# Redesigning a minibinder against a DUF4440 protein

The target is a DUF4440 domain-containing protein from Flavobacteriaceae.

Target sequence: MLDVSKEEPFVELINKQLTTKKRCVLAKNPGLPIKDSHPYIIEDGSSYRIEDIEIIKEIPLASNFTIQSVELHKGAVSGATICYVFGSITLENETYPFCVSWGRKNAIENSNWVFPQSFWQEKEYDQEFSLPEL

Starting binder: MSADERRKREFAKVYRQTRAQGLSPEQIDDIFDGVDERMAQAKRDGVPFEDFLDMIVEFLRRTFGLSPIVIAIIIDFLRAIPPQ

Predicted starting complex, target first:
């Protein structure tokens, strides 16, 4: 694991009041959370990956949340590296600590980082990411 | 050959094998993300490797509905990489 919260462009996100830019759902992580302290995930509902997911609440457009940290985790089996965002969102006076995967670098030779548009972004970043090797 | 080089070679093989069985790149990514998560948890919890493999078999069957043939391909790969 490597904490990249102080790296560009992630540092611009940390401890800022952010708003959701698309409709999404708060769900319980269907797998094993990276950290027990962050058992929830946020999904936009369009991914086939969430068909078996336990939905907790709908997240209205423009809902407020914060990101506290950004971390890189390398899979010991696949060697893929995933960029996780750790944050919290308050819905109906309850605060939910969440962890979402954002960026991915596959273990296949010569793969690049891919950071899809996430729920806090009006649009995907239009530049390549260059991050430390784990 | 280093342990990491051995793992990369074995992963390239299992990737081709699962593609040949009809799995999409997205399905393979999801499968191995789930395997990676469970490996990390098993290490934290001190789970013996054979018990970890039993957990993976159940995970693959229940979550992805994979056939016994595909599951065996993945389990053979997990046995072929260096111990973690």
């Amino acid at each position: 694991m490597l904490d990249v919260s102080k790296e560009e462009p992630f540092v611009e996100l940390i401890n800022k009041q952010l708003t959701t830019k698309k409709r999404c759902v708060l769900a319980k992580n269907p797998g094993l959370p990276i950290k027990d302290s962050h058992p929830y995930i946020i999904e936009d509902g369009s991914s086939y990956r969430i068909e078996d997911i336990e939905i907790i609440k709908e997240i209205p457009l423009a809902s407020n949340f914060t990101i506290q940290s950004v971390e890189l985790h390398k899979g010991a089996v696949s060697g893929a590296t995933i960029c996780y965002v750790f944050g919290s969102i308050t819905l109906e006076n309850e605060t939910y600590p969440f962890c979402v995967s954002w960026g991915r670098k596959n273990a296949i030779e010569n793969s690049n980082w891919v950071f899809p548009q996430s729920f806090w972004q009006e649009k995907e970043y239009d530049q390549e990411f260059s991050l430390p090797e784990l | 050959m280093s342990a990491d080089e051995r793992r990369k070679r074995e992963f390239a093989k299992v990737y081709r094998q699962t593609r040949a069985q009809g799995l999409s790149p997205e399905q393979i990514d999801d499968i191995f993300d789930g395997v990676d998560e469970r490996m990390a948890q098993a290490k934290r919890d001190g789970v013996p490797f054979e018990d970890f493999l039993d957990m993976i078999v159940e995970f693959l069957r229940r979550t992805f509905g994979l056939s016994p043939i595909v599951i065996a391909i993945i389990i053979d790969f997990l046995r072929a990489i260096p111990p973690q």

All structures and outcomes described here are computed predictions, and none has been checked by experiment.

Variant 1. The starting binder receives Asp29Ser/Asp30Arg/Met39Tyr, all in helix 2. Its Asp29 forms a salt bridge with target Arg104, its Asp30 pairs with target Arg49 and hydrogen-bonds to target Tyr48, and its Met39 rests against target Val77. Predicted binding is about the same, so the starting design remains the running best. Ser29 hydrogen-bonds to target Arg104, Arg30 keeps only its packing against target Tyr48, and Tyr39 touches target Ala76 and Val77. Either the lost salt bridges matter little, or the new contacts offset them.

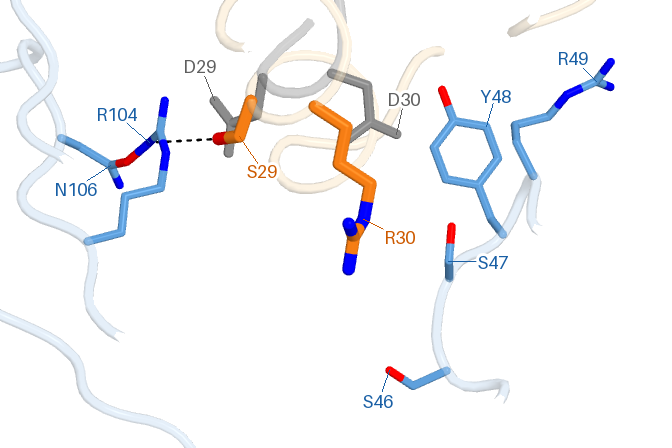
Asp29Ser and Asp30Arg, with old side chains in gray, new ones in orange, and target residues including Tyr48, Arg49 and Arg104 in blue. The close-ups each come from a single predicted structure, whose polar contacts are dashed; the text goes by what most predictions agree on, which may be fewer bonds.

Variant 2. Gln84Arg changes the binder's last residue, which lies against target Ala76. The modelled interface is no better or worse, and the substitution is dropped. The arginine finds no lasting partner on the target, which suggests that this terminal contact contributes little.

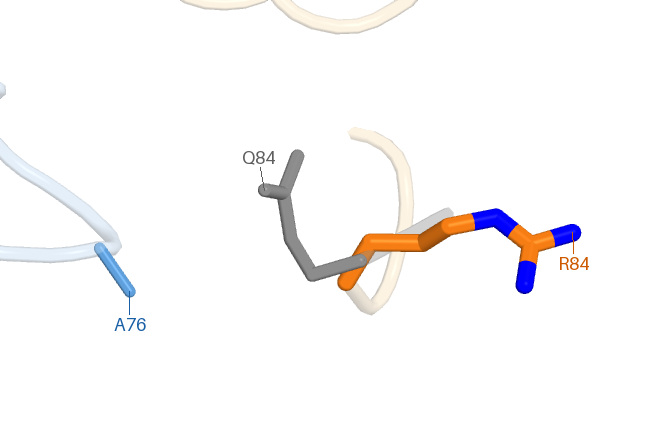
Gln84Arg beside target Ala76.

Variant 3. Met39Phe puts an aromatic ring in place of the flexible helix 2 side chain that touches target Val77. It is predicted to boost binding and becomes the running best. Phe39 sits against target Ala76, which also gains contacts with binder Asp36 and Pro83, while binder Asp4 pairs with target Lys74. Despite some lost contacts with target Val77 and Tyr48, the stiffer ring may seat the binder better around the loop carrying Ala76.

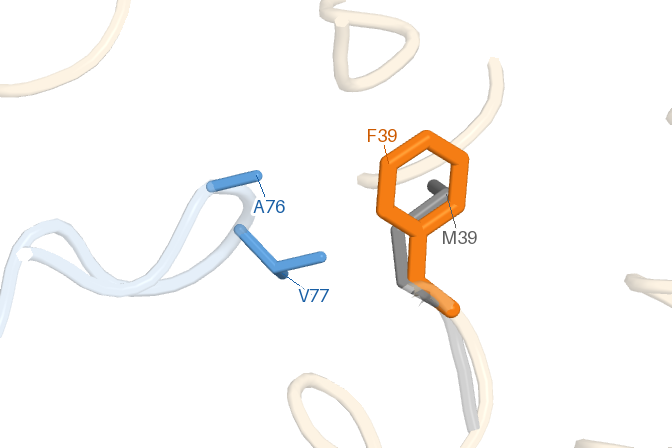
Met39Phe near target Ala76 and Val77, with the old binder laid onto the new pose.

Variant 4. Asp29Pro removes a helix 2 carboxylate that pairs with target Arg104. Predicted binding holds level, and Asp29 stays. The proline still leans on that arginine without a salt bridge, and binder Tyr15 gains a hydrogen bond to target Glu109. As in variant 1, the charge at position 29 appears replaceable.

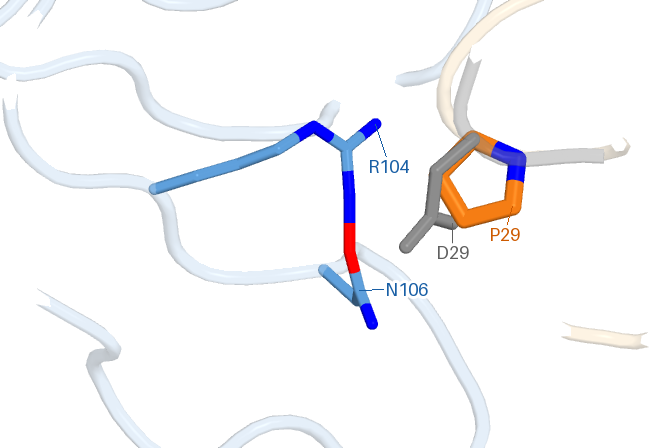
Asp29Pro with target Arg104 and Asn106.

Variant 5. Phe11Val/Asp36Tyr/Gln41Tyr spans two binder helices. In helix 1, Phe11 lies against target Ser78. In helix 2, Asp36 hydrogen-bonds to the backbone of target Ala76, Val77 and Ser78 and to the serine's hydroxyl, while Gln41 grazes target Pro30 and Gly31. The variant is predicted to bind far worse and is discarded. It cannot be placed reliably on the target, so its contacts are unknown. A bulky tyrosine is unlikely to reproduce the carboxylate's hydrogen bonds, but the other substitutions may share the blame.

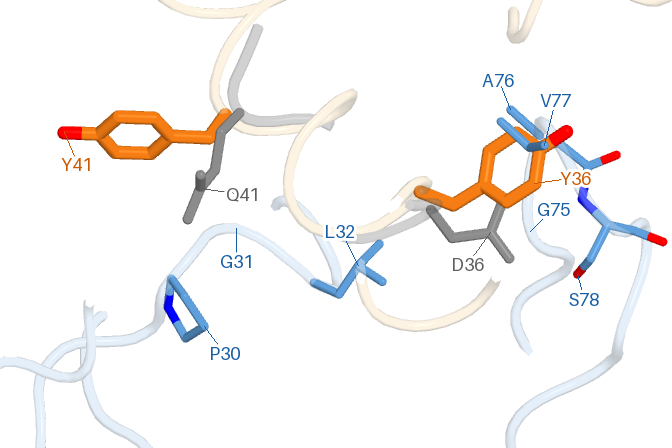
Asp36Tyr and Gln41Tyr laid onto the earlier design's pose, with target Pro30 to Leu32 and Gly75 to Ser78.

Variant 6. Next comes Ala40Gln/Arg44Tyr/Thr63Tyr. On binder helix 2, Ala40 just reaches target Ile34 and Arg44 forms a salt bridge with the target's Asp36; on helix 3, Thr63 has no stable contact. The modelled interface deteriorates, and the running best stands. Gln40 and Tyr44 both meet target Ile34, and Tyr63 hydrogen-bonds to target Asp52. However, the salt bridge disappears, and binder Asp36 and Pro83 lose contacts with target Ala76. Those losses may outweigh the additions.

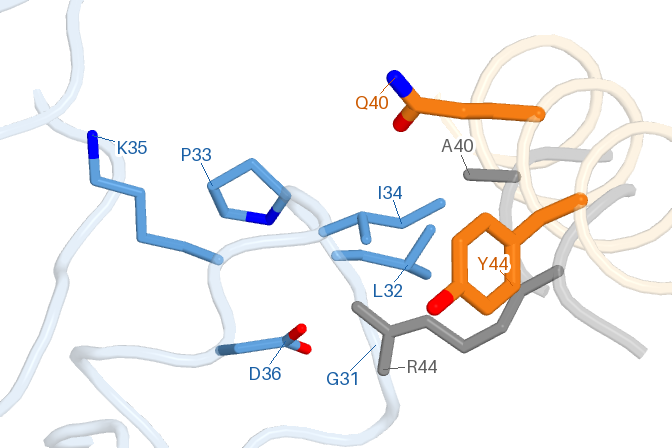
Arg44Tyr and Ala40Gln beside the target stretch from Gly31 to Asp36.

Variant 7. Arg62His alters a helix 3 residue that only skims target Asp52. Predicted binding is essentially unchanged, so Arg62 remains. The histidine makes similarly faint contact with target Glu51, and both side chains probably sit too far out to matter much.

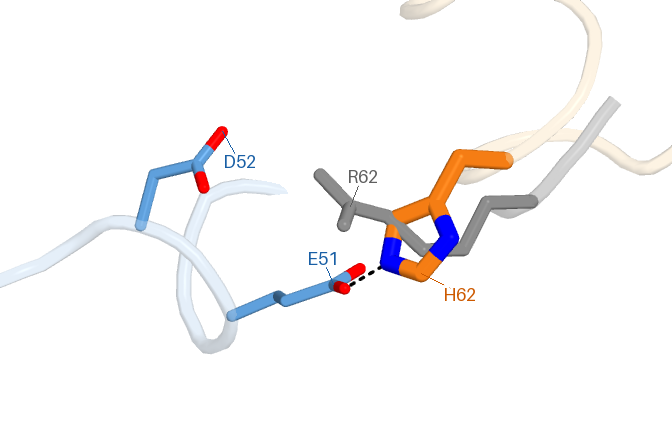
Arg62His near target Glu51 and Asp52.

Variant 8. Glu37Arg reverses the charge of a helix 2 residue that touches target Leu32 and pairs with target Arg49. The variant is predicted to bind about as well and is not kept. Arg37 lies close to the like charge of target Arg49 but finds a salt bridge with target Glu43. That new pairing, along with added contacts from binder helix 1, may balance the repulsion.

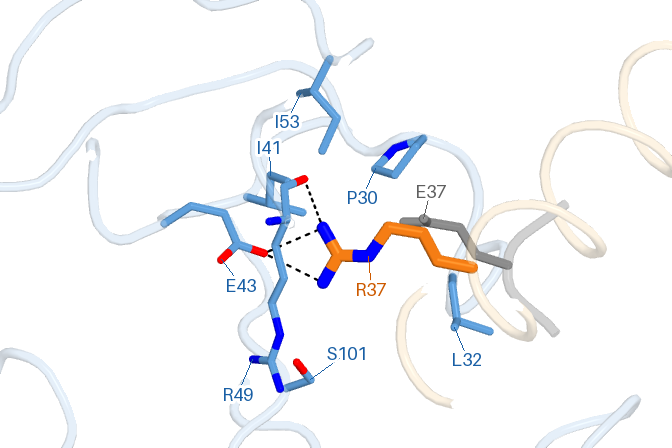
Glu37Arg among target residues including Leu32, Glu43 and Arg49.

Variant 9. Asp36Glu lengthens by one methylene the helix 2 side chain that hydrogen-bonds to target Ala76, Val77 and Ser78. The modelled interface improves, and Glu36 joins Phe39 in the running best. The glutamate preserves those hydrogen bonds and adds packing against target Ala76. Binder Arg7 trades a bond to the backbone of target Ser78 for one to Ala76, and binder Lys8 reaches target Ala107. Carboxylates are good partners for a loop's backbone NH groups, and the longer reach probably allows a more comfortable fit.

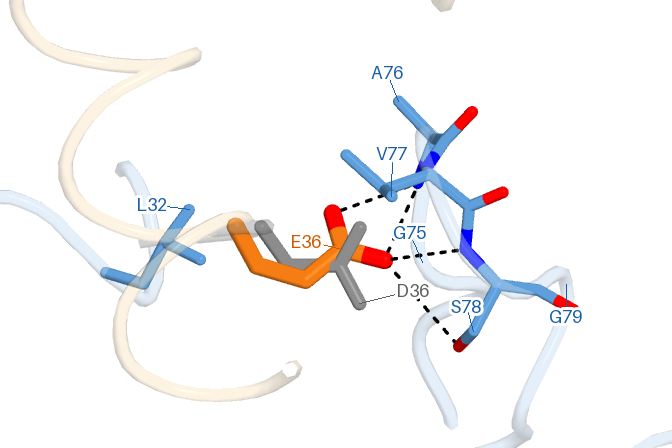
Asp36Glu with target Leu32 and Gly75 to Gly79.

Variant 10. Lys13Gln/Phe39Tyr/Gln41Arg changes a helix 1 lysine with no regular target partner, the ring against target Ala76, and a glutamine that now hydrogen-bonds to the backbone of target Pro30. The combination is predicted to diminish binding and is set aside. Tyr39 and Arg41 keep their predecessors' contacts, and Gln13 makes none, so the contacts do not explain the decline.

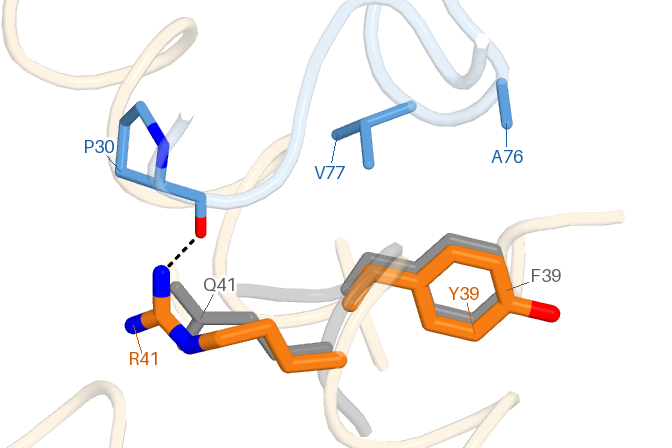
Gln41Arg and Phe39Tyr with target Pro30, Ala76 and Val77.

Variant 11. Val35Ile slightly enlarges a helix 2 side chain nestled against target Val77. There is no appreciable change in predicted binding, and Val35 stays. Isoleucine makes the same contact, so either branched hydrophobic residue seems adequate.

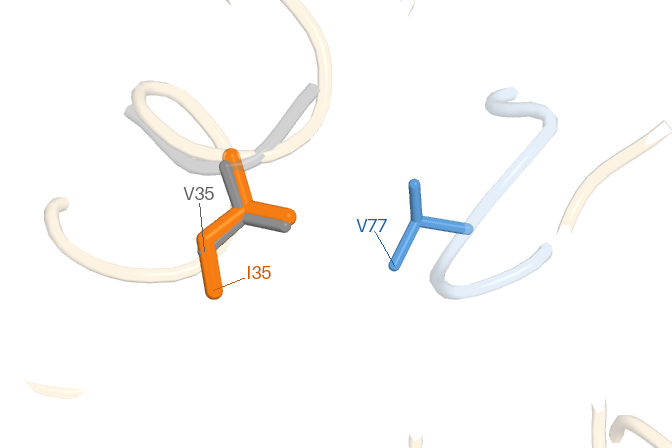
Val35Ile beside target Val77.

Variant 12. Glu37Val/Gln41Arg/Met55Leu involves helices 2 and 3. Binder Glu37 touches target Pro30 and Leu32 and pairs with target Arg49, binder Gln41 bonds to the Pro30 backbone, and binder Met55 has no persistent target contact. This variant is predicted to bind better, and all three substitutions enter the running best. Val37 gives up the salt bridge but keeps the packing, while Arg41 keeps the hydrogen bond, lies along target Pro30 and pairs with target Asp52. Leu55 stays out of the interface. Arg41 lacked that salt bridge in variant 10, so its value may depend on its neighbours, though no single substitution can take the credit.

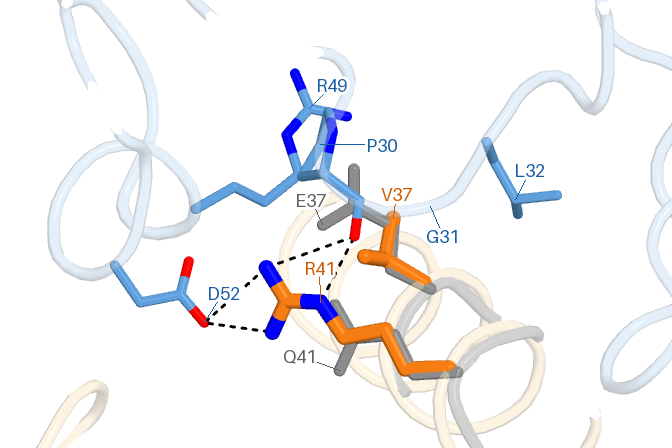
Glu37Val and Gln41Arg with target Pro30, Leu32, Arg49 and Asp52.

Variant 13. Leu78Trp introduces a large ring system into helix 4, where leucine only brushes target Val77. The modelled interface deteriorates sharply, and Leu78 is retained. Tryptophan does press against that valine, but the binder shifts. Its Arg7, Lys8 and Val35 lose contacts as its Tyr15 and Arg19 reach target Glu109. The extra bulk seems to push the binder out of a better fit.

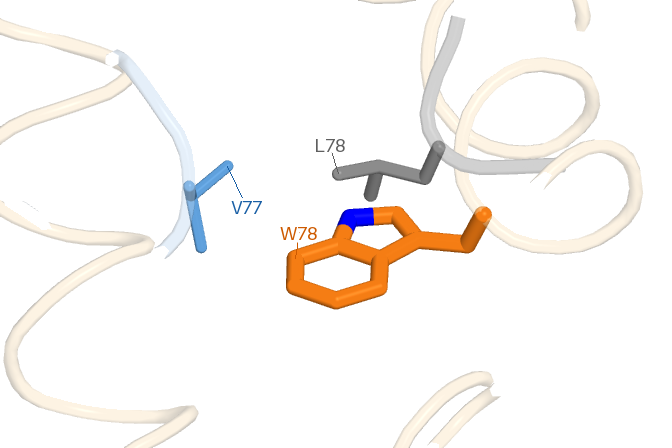
Leu78Trp beside target Val77.

Variant 14. Arg41His replaces the helix 2 arginine that lies along target Pro30, bonds to its backbone and pairs with target Asp52. The substitution is predicted to diminish binding greatly and is rejected. Histidine keeps only the hydrogen bond. Binder Glu36 also loses its bond to the side chain of target Ser78, and binder Ala40 leaves target Leu32. Being shorter and mostly uncharged, histidine probably cannot serve both of the arginine's partners.

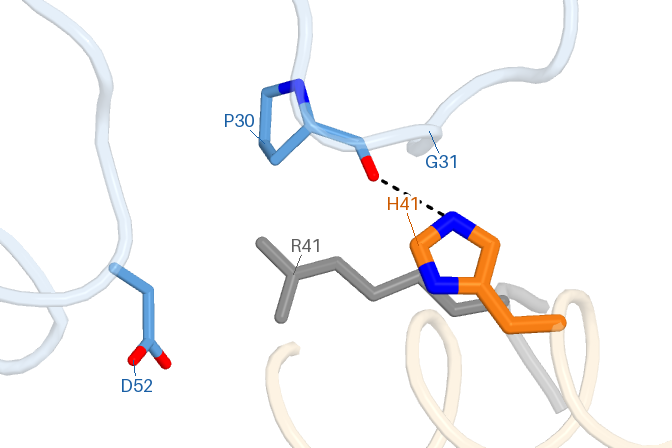
Arg41His with target Pro30, Gly31 and Asp52.

Variant 15. Asp33Trp/Phe64Met/Pro83Val changes three separate regions of the binder. Asp33 in helix 2 pairs with target Arg104, Phe64 in helix 3 lightly touches target Tyr48, and Pro83 in the tail rests on target Ala76 and Val77. The result is predicted to bind much worse, leaving the running best in place. Trp33 makes only glancing contact with target Arg49, Ile50 and Ser101, Met64 has no settled partner, and Val83 scarcely reaches the target loop. Binder Arg7 also loses its hydrogen bonds to that loop's backbone. Any of these losses could contribute.

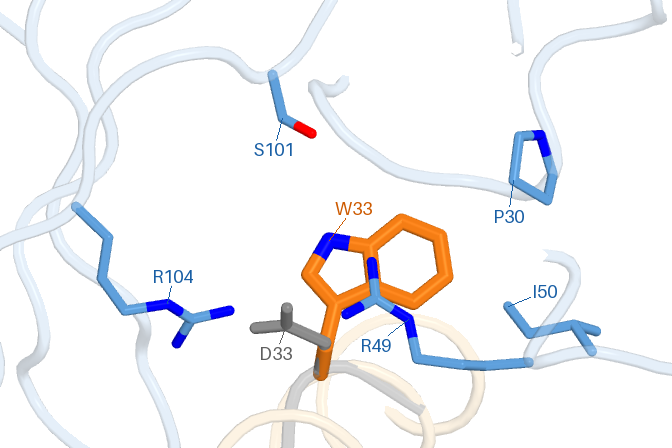
Asp33Trp among target residues including Arg49, Ile50, Ser101 and Arg104.

Variant 16. Val37Ala trims the helix 2 side chain that covers target Pro30 and Leu32. The modelled interface deteriorates markedly, so Val37 stays. Alanine loses the proline and hardly reaches the leucine. Glutamate and arginine were both tolerated here in an earlier background, which suggests that alanine is too small to reach across to the target.

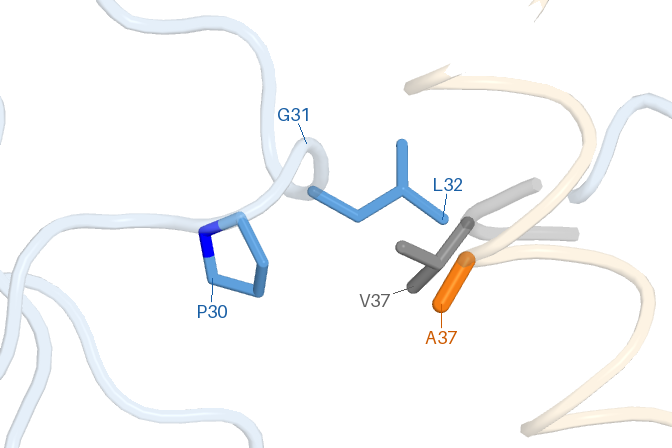
Val37Ala with target Pro30, Gly31 and Leu32.

Variant 17. Leu78Phe returns to the helix 4 leucine at the fringe of target Val77. The variant is predicted to bind worse and is not carried forward. Binder Phe78 and Phe39 both settle against that valine, but binder Glu36 and Pro83 lose their packing with target Ala76. As with tryptophan, though less severely, a ring here appears to disturb the neighbouring contacts.

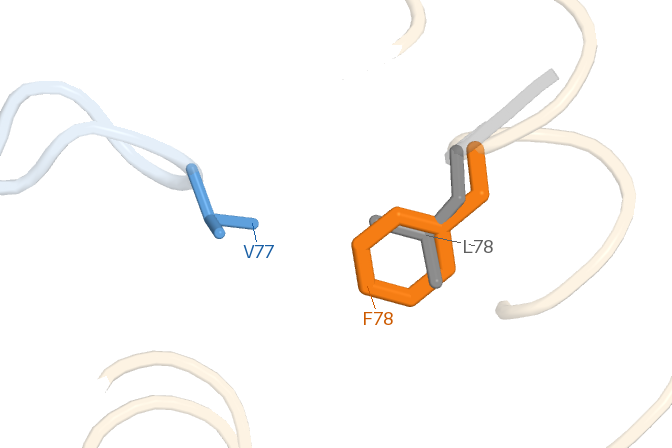
Leu78Phe beside target Val77.

Variant 18. Glu36Val puts a short nonpolar side chain in place of the helix 2 carboxylate bonded to target Ala76, Val77 and Ser78. It is predicted to diminish binding severely, and Glu36 is kept. Valine touches target Leu32 and Val77, but its side chain cannot form hydrogen bonds, and binder Asp4, Arg7 and Lys8 lose contacts too. Hydrophobic packing seems a poor replacement for a polar grip on this loop, consistent with variant 5.

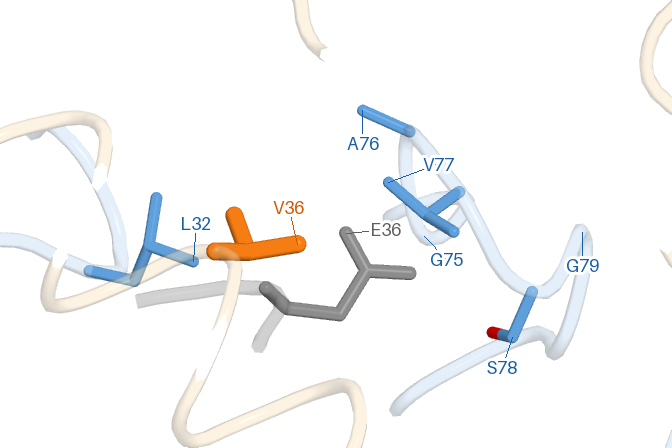
Glu36Val with target Leu32 and Gly75 to Gly79.

The best design overall is variant 12, which carries Asp36Glu/Glu37Val/Met39Phe/Gln41Arg/Met55Leu and is predicted to bind far better than the starting binder.

Final binder: MSADERRKREFAKVYRQTRAQGLSPEQIDDIFDGVEVRFARAKRDGVPFEDFLDLIVEFLRRTFGLSPIVIAIIIDFLRAIPPQ

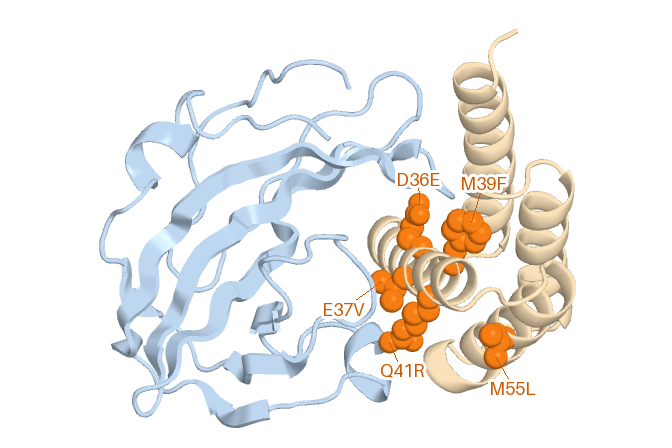
The whole final complex, with the target in pale blue, the binder in pale orange, and side chains that differ from the start as orange spheres.

Above all, the predictions favor a binder that grips the target loop from Gly75 to Ser78. Binder position 36 needs a carboxylate to hydrogen-bond to that loop, preferably glutamate. Around it, phenylalanine at 39 covers target Ala76, while binder Phe32, Val35, Phe77 and Pro83 surround target Val77. Helix 1 adds backbone hydrogen bonds from Arg7 and lays Phe11 and Tyr15 against target Ile108.

At a second patch, formed by target Pro30, Leu32 and Asp52, the predictions favor valine at binder position 37 for packing, together with arginine at 41 for reach and positive charge. Binder positions 29, 62 and 84 look more forgiving. The changes to avoid are removing the carboxylate at 36, shrinking 37 to alanine, exchanging Arg41 for histidine, and crowding the target loop with an aromatic ring at binder position 78.